# A minibinder and its interface with a tail completion protein

The target was the tail completion protein from Desulfurobacteriaceae.

Target sequence: MRKEILAELQSFLESKFPSLYVGRGYRNPAQVLSAKERSHAISIVPASDTQKRLNTKKQITWKILLIVSLRANTSEEGIDTLVETLEAIEKAVDQTNLNGLVIDVNTTGSILNPEVSHPFYEAALEIEVLYRR

Starting binder sequence: SREEEAEVLRFELRLAVRKFANASPEDRAERRREFLSALREILRVIGKDREKRRRVIRVVREDPDAYAIYEAEVRNN

The two are predicted to dock like this:
Amino acid sequence: MRKEILAELQSFLESKFPSLYVGRGYRNPAQVLSAKERSHAISIVPASDTQKRLNTKKQITWKILLIVSLRANTSEEGIDTLVETLEAIEKAVDQTNLNGLVIDVNTTGSILNPEVSHPFYEAALEIEVLYRR
Amino acid sequence: SREEEAEVLRFELRLAVRKFANASPEDRAERRREFLSALREILRVIGKDREKRRRVIRVVREDPDAYAIYEAEVRNN
């Protein structure tokens, strides 16, 4: 079930953002953008979950981080592009149930990483995937 | 990798600190528990690594109330 959810999420993001590299697992911006032609990436990073029993099933709320990494020539451009990208991902994710694999997908917060230095910019968008099994 | 796990957990901690800092009075207790849970988990994972611990504490210092809770309930344990 989780493997199928991750695969569908990756396909969905690739379809919505064909100019961005979409990958699995965390890499810092210097690593994920090390292929010289890449300037933008989304990394899908599974995180924690909570479970609740519903009679014969379990309802799972699964937190996943969508980490956005980009390279930019100025800090103003970097921050503006980062914010715009986060908003675009949030809007796209709020419009899907991953082809019916899950009950719901919600964005639950975002945060910029202030420790990353120019020319790289990094942020995380937290989503919660709700499903039953 | 363990390094990548620590980076992810630091993102989770930073989100928890932000949510605690912005919590309404009604939500404050639950956001506090979530913050402490995230903090304890990353400290467990990074162990005694001095540089990684400094980076974690820097995240906690982003909110003075979160830092006070860290000092009171975590630092000396």

All structures and outcomes here were computed, not measured, with each effect judged by comparing predicted interfaces.

## Position 15 and the start of helix 1

The first mutant carried Leu15→Ile in the binder's helix 1, where leucine lay against the target's strand residues Ser110, Ile111 and Glu126. Predicted affinity fell. Isoleucine kept Ile111 and Glu126 but lost Ser110, suggesting that a side chain branched close to the backbone fitted less well here. A new salt bridge from binder Arg58 to target Glu115 did not make up the difference.

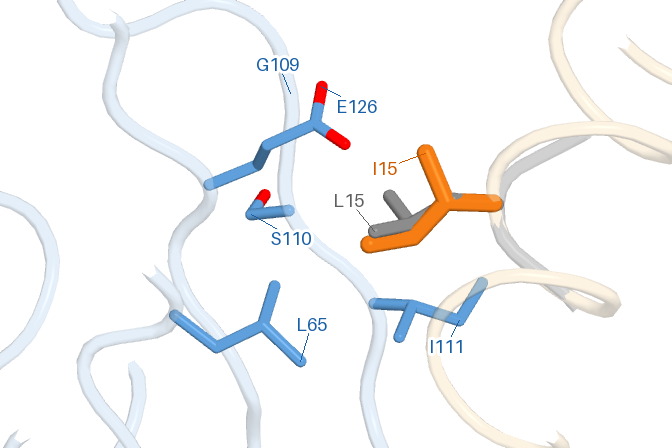
Leu15→Ile, with the old side chain in gray, the new one in orange, and target residues including Ser110, Ile111 and Glu126 in blue. Each close-up shows one of several predicted models, with close polar atoms joined by dashes; the text counts only contacts that most of the models share.

Leu15→Tyr put an aromatic ring at the same site. Predicted binding was far weaker than for the starting design. The binder could not be placed reliably, perhaps because tyrosine was too bulky to lie between helix and strands.

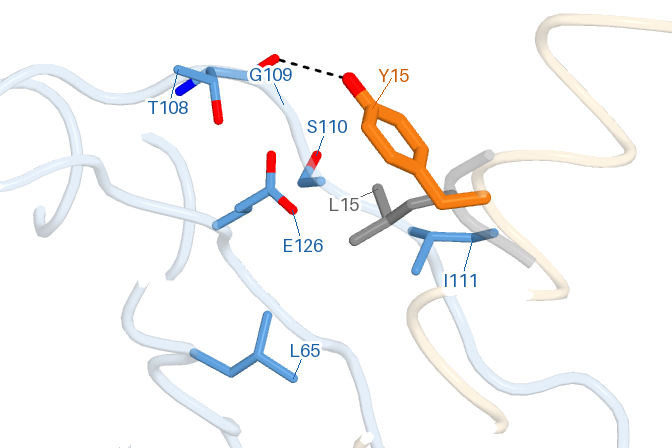
Leu15→Tyr beside target Leu65, Ser110, Ile111 and Glu126.

The next mutant combined Glu4→Tyr, Leu15→Ser and Val59→His. Besides changing the leucine on the strands, it replaced a glutamate resting on target Tyr26 and a helix 3 valine that grazed target Glu115. It underperformed badly in silico and gave no dependable binding mode. Lost nonpolar surface at position 15 was one possible cause, though the edits could not be separated.

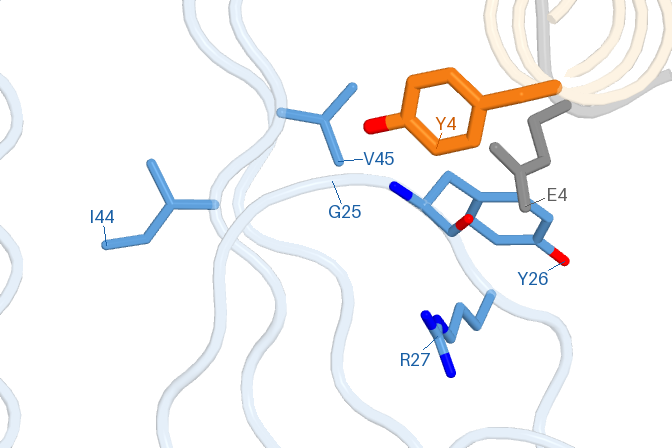
Glu4→Tyr, laid onto the earlier design's pose, near target Tyr26, Arg27 and Val45.

Glu4→Leu, Glu7→Trp and Glu62→Met made acidic positions hydrophobic. Binder Glu4 and Glu7 had leaned on target Tyr26, while Glu62 in helix 3 only brushed target Pro114. The combination was computed to be strongly unfavorable. Its geometry was too uncertain to show why.

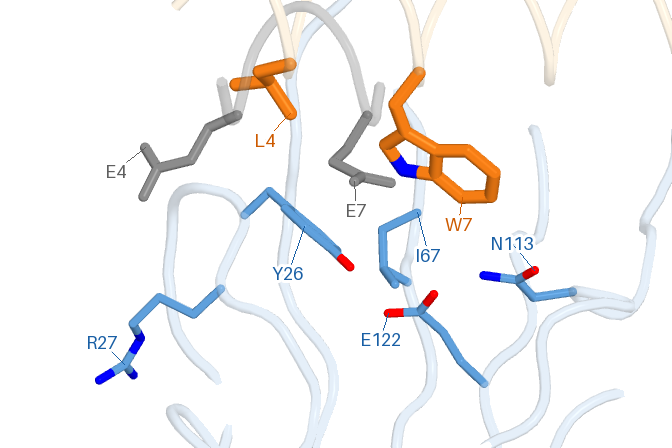
Glu7→Trp and Glu4→Leu with target Tyr26, Arg27, Asn113 and Glu122.

Glu4→Phe, Glu12→Asp and Arg14→Asp came together. Binder Glu4 had touched target Tyr26, and binder Glu12 just reached target Ala47, Ser48 and Leu65. Binder Arg14 lay across target Ile111 and Pro114 and formed a salt bridge with Glu115. Predicted affinity dropped sharply, so the starting sequence remained the best design so far. No clear pose emerged, but an aspartate facing target Glu115 could have turned attraction into repulsion.

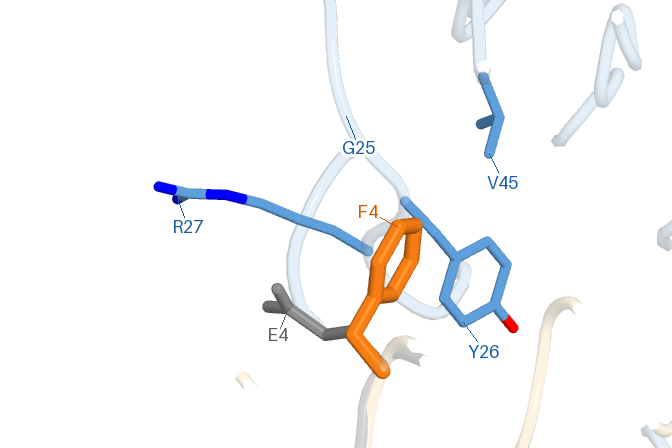
Glu4→Phe, superimposed on the earlier design's pose, near target Tyr26, Arg27 and Val45.

## Helix 2

Ser37→Gln changed a helix 2 residue that had no persistent contact with the target. This mutant was predicted to bind better and became the best design so far. Glutamine made no lasting contact either. The bridge from binder Arg58 to target Glu115 appeared, but it had also appeared in the first mutant, so the contacts did not clearly explain the gain.

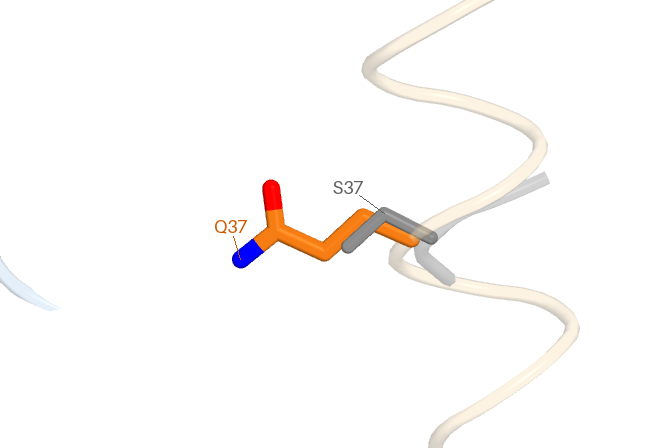
Ser37→Gln, with no target residue near enough to be drawn.

## The face along target Ser110 and Ile111

Leu15→Ile was then made with Gln37 in place, where the leucine touched target Gly109, Ser110, Ile111 and Glu126. Predicted binding was much weaker. Isoleucine held only Ile111 and Glu126, so poorer coverage of the strand in this background was the likely cost.

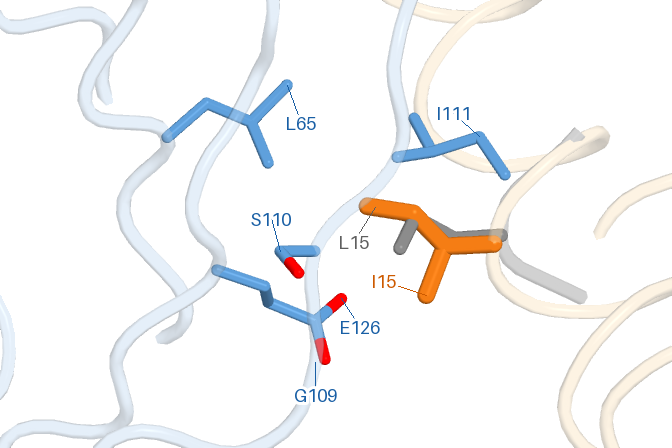
Leu15→Ile against target Gly109, Ser110, Ile111 and Glu126.

Glu7→Tyr, Phe11→Ala and Lys19→Ala spanned helix 1. Binder Glu7 had rested on target Tyr26, and binder Phe11 sat among target Ile67, Ile111, Asn113, Glu122, Ala123 and Ala124. Binder Lys19, though near target Lys63, paired with target Glu126 and hydrogen-bonded to the Thr108 backbone. Predicted affinity fell steeply, leaving the binder's position unresolved. The alanines probably removed both central packing and a useful charge pair.

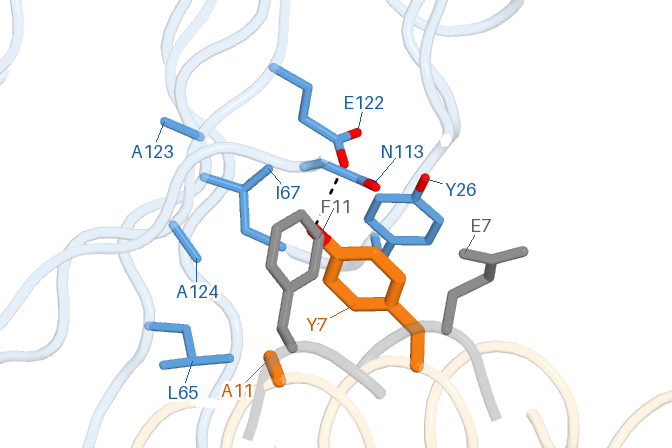
Phe11→Ala and Glu7→Tyr among target Tyr26, Ile67, Asn113, Glu122 and Ala124.

Arg18→Lys replaced a residue that hydrogen-bonded to the backbone of target Ser110 and lay against Ile111. Predicted binding was essentially unchanged, and arginine stayed. Lysine kept the hydrogen bond without the Ile111 contact, suggesting that this extra packing mattered little.

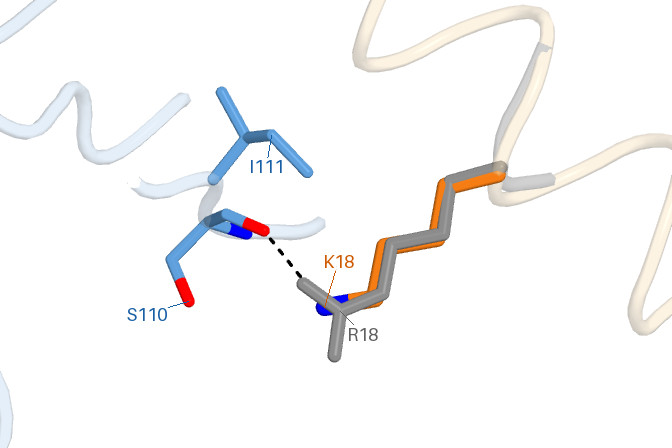
Arg18→Lys next to target Ser110 and Ile111.

## The target's Tyr26 loop and the central patch

In the mutant with Glu4→Asn, Phe20→Leu and Lys52→Gln, only the glutamate had been in regular contact with the target, at Tyr26. Predicted affinity rose, and all three edits were carried forward. Binder Asn4 still touched target Tyr26, while the other two positions remained without stable contacts. Binder Lys19 lost its hydrogen bond to target Thr108, and binder Glu7 came near the similarly charged target Glu122. None of this explained the improvement, and no single edit could be credited.

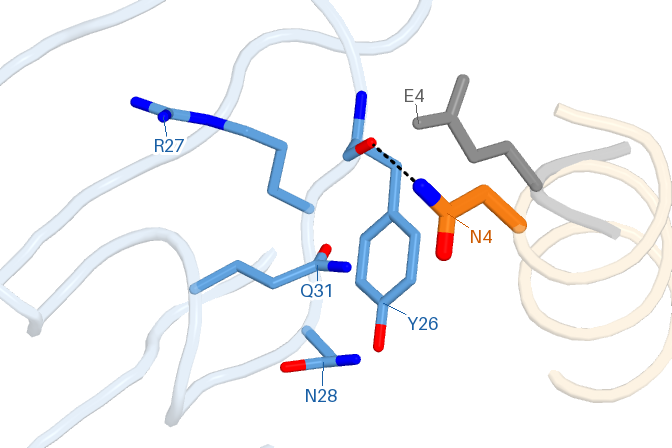
Glu4→Asn beside target Tyr26, Arg27, Asn28 and Gln31.

Val8→Tyr, Phe11→Met and Arg14→Ile followed. The valine had touched target Tyr26 and Val45, the phenylalanine covered the central patch around target Ile67, Ile111 and Ala124, and the arginine reached target Ile111, Pro114 and Glu115. The mutant was predicted to bind worse. Binder Tyr8 kept valine's partners and Met11 reached target Tyr26, but binder Ile14 retained only target Ile111. Losing the arginine's salt bridge and packing may have outweighed new links from binder Asn4 to target Asn28 and from binder Glu34 to target Lys63.

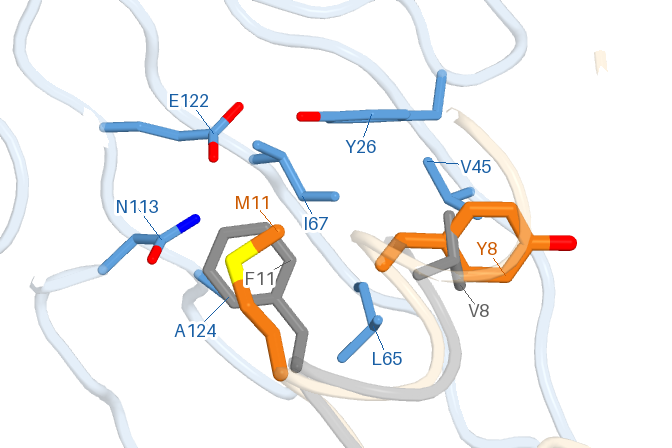
Phe11→Met and Val8→Tyr with target Tyr26, Val45, Ile67 and Ala124.

Phe11→Met alone exchanged the ring on that central patch for a flexible chain. Predicted affinity held about level, and the edit was not kept. Methionine gained target Tyr26 while giving up Ile111 and Ala123. Binder Glu7 gained a hydrogen bond to target Tyr26, and binder Arg10 replaced Arg58 as a partner of target Glu115. These exchanges appeared to cancel.

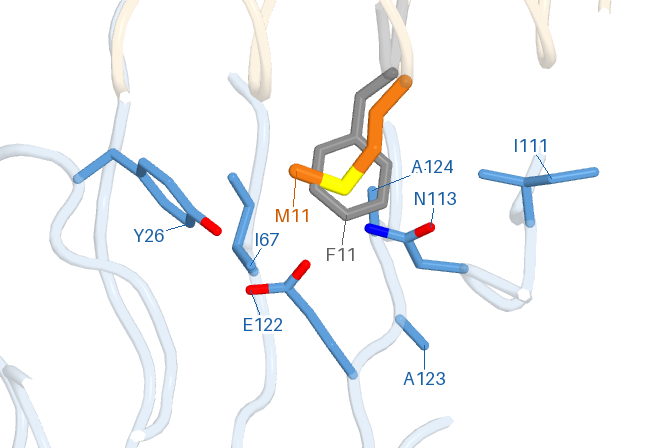
Phe11→Met among target Tyr26, Ile67, Ile111, Ala123 and Ala124.

Phe11→Met was next combined with Glu12→Ala and Leu15→Ile. Beside the central phenylalanine, the glutamate had skimmed target Ala47 and Leu65, and the leucine covered target Gly109 through Ile111 and Glu126. This mutant outperformed the best design so far in silico and replaced it.

Binder Met11 now touched both target Tyr26 and Ile111, while binder Ile15 kept all of leucine's partners and added target Ala124. The Glu7 and Arg10 interactions of the previous mutant recurred, and binder Val8 lost target Val45. Neither methionine nor isoleucine had helped alone, so the edits may have cooperated, perhaps because the small Ala12, only grazing target Leu65, let the helix settle differently. The alanine was never tested by itself.

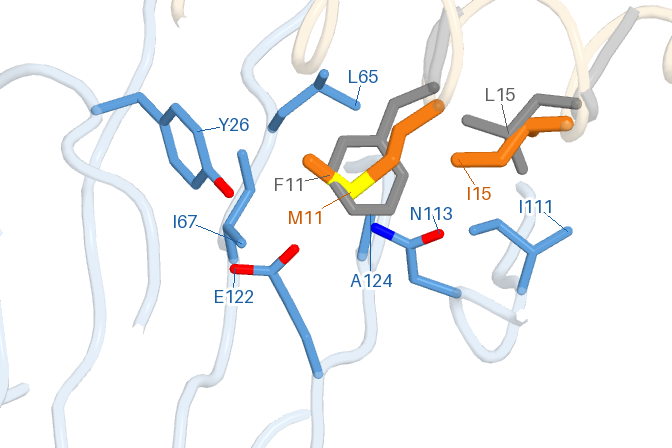
Phe11→Met and Leu15→Ile with target Tyr26, Leu65, Ile67, Ile111 and Ala124.

## Positions 15 to 19 and the target's strands

Ile15→Tyr, Arg18→Gln and Lys19→Glu altered the isoleucine on the strands, the arginine bonded to target Ser110 and the lysine paired with target Glu126. Together they were computed to be highly unfavorable, and no trustworthy complex resulted. Tyrosine may again have crowded the strands, and the new glutamate could have repelled target Glu126.

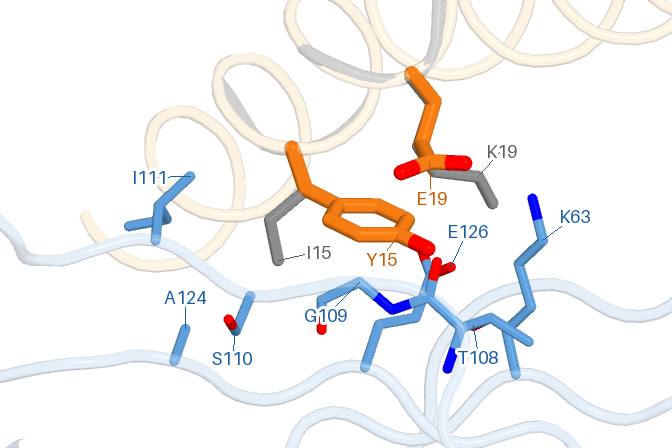
Ile15→Tyr and Lys19→Glu, laid onto the earlier design's pose, near target Lys63, Ser110, Ile111 and Glu126.

Another mutant joined the same Ile15→Tyr edit to Asn4→Leu and Arg10→Gly. Binder Asn4 had touched target Tyr26 and hydrogen-bonded to Gln31, while binder Arg10 lay against target Glu115 in a salt bridge. Predicted binding weakened greatly, and the docking was uncertain. Beyond tyrosine's bulk, the lost polar side chains and glycine's tendency to loosen helices could have contributed.

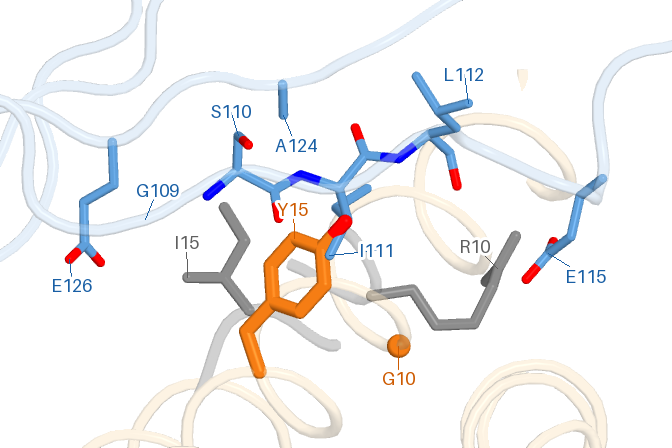
Ile15→Tyr and Arg10→Gly, overlaid on the earlier design's pose, near target Ile111, Glu115, Ala124 and Glu126.

Lys19→Arg kept the positive charge that paired with target Glu126 close to Lys63. It underperformed in silico. Arginine preserved the salt bridge and added packing and a backbone hydrogen bond at target Thr108. Elsewhere, binder Glu7 gained a hydrogen bond to target Asn113, and binder Arg10 lost its packing against target Glu115. The contacts gave no clear reason for the decline.

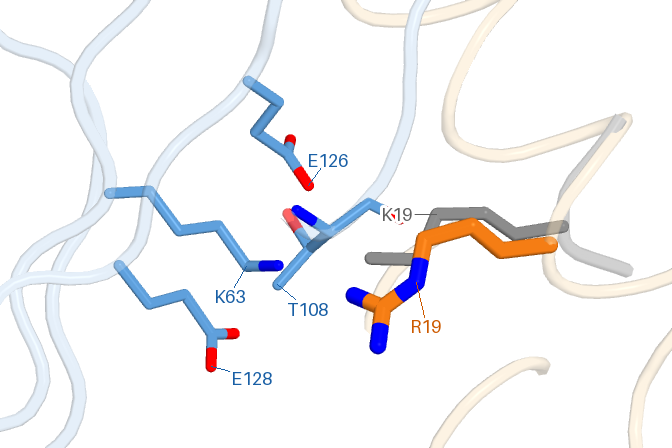
Lys19→Arg with target Lys63, Thr108, Glu126 and Glu128.

Asn4→His, Ile15→Phe and Arg18→Tyr introduced rings where the binder had touched, respectively, target Tyr26 and Gln31, the strands around Ile111 and Ala124, and Ser110 and Ile111. The mutant was predicted to bind far worse. Its contacts could not be read with confidence, but the result agreed with the idea that position 15 had little room for a ring.

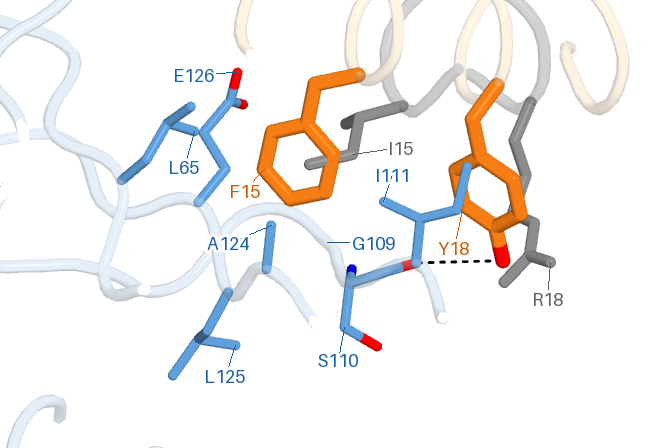
Ile15→Phe and Arg18→Tyr beside target Ser110, Ile111, Ala124 and Glu126.

Arg18→Pro, Lys19→Ala and Arg55→Leu replaced the binder's partners for target Ser110 and Glu126, along with a helix 3 arginine at the fringe of target Glu115. Predicted affinity fell a long way, with no well-defined pose. Proline may have distorted helix 1, compounding the loss of the hydrogen bond and salt bridge.

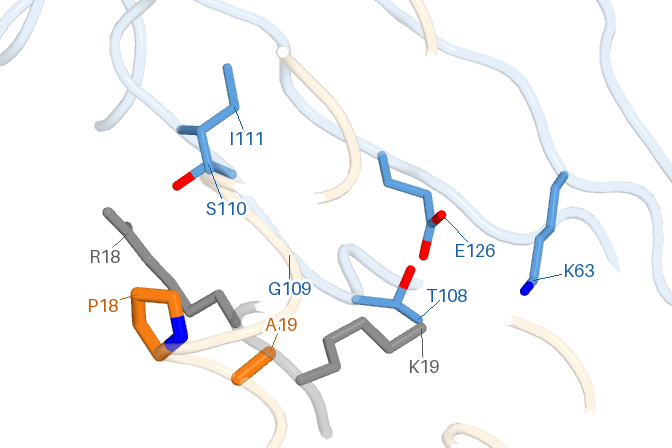
Lys19→Ala and Arg18→Pro, placed on the earlier design's pose, near target Thr108, Ser110, Ile111 and Glu126.

## The whole interface

The best design overall was the mutant that added Phe11→Met, Glu12→Ala and Leu15→Ile to the earlier Ser37→Gln, Glu4→Asn, Phe20→Leu and Lys52→Gln. It was predicted to bind far better than the starting design, and its interface was modelled with confidence.

Final binder sequence: SRENEAEVLRMALRIAVRKLANASPEDRAERRREFLQALREILRVIGKDREQRRRVIRVVREDPDAYAIYEAEVRNN

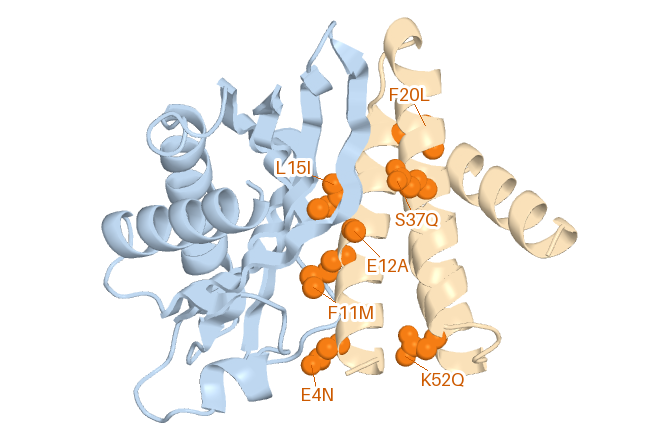
The final complex, with the target in pale blue, the binder in pale orange, and side chains that differ from the start as orange spheres.

The predictions favored a binder that laid helix 1 across the target's strands, with hydrophobic side chains at positions 11 and 15 covering the patch around target Ile67, Ile111 and Ala124. Position 11 accepted phenylalanine or methionine. Position 15 favored a medium aliphatic residue: leucine, or isoleucine when accompanied by Met11 and Ala12. Nearer the start of the helix, binder Asn4, Glu7 and Val8 gathered around target Tyr26.

Around that core, the favored design placed positive side chains, with binder Arg10 and Arg14 facing target Glu115 and binder Lys19 facing target Glu126. Lysine was preferred to arginine at position 19, whereas either served at position 18 to bond with the target's Ser110 backbone. From helix 2, binder Glu34 added a salt bridge to target Lys63.

The predictions argued most directly against an aromatic ring at position 15. They also disfavored mutants with alanine at 11, large hydrophobic or aromatic residues at 4, glycine or proline within helix 1, or loss of the flanking positive charges, although each of those changes was seen only alongside other edits.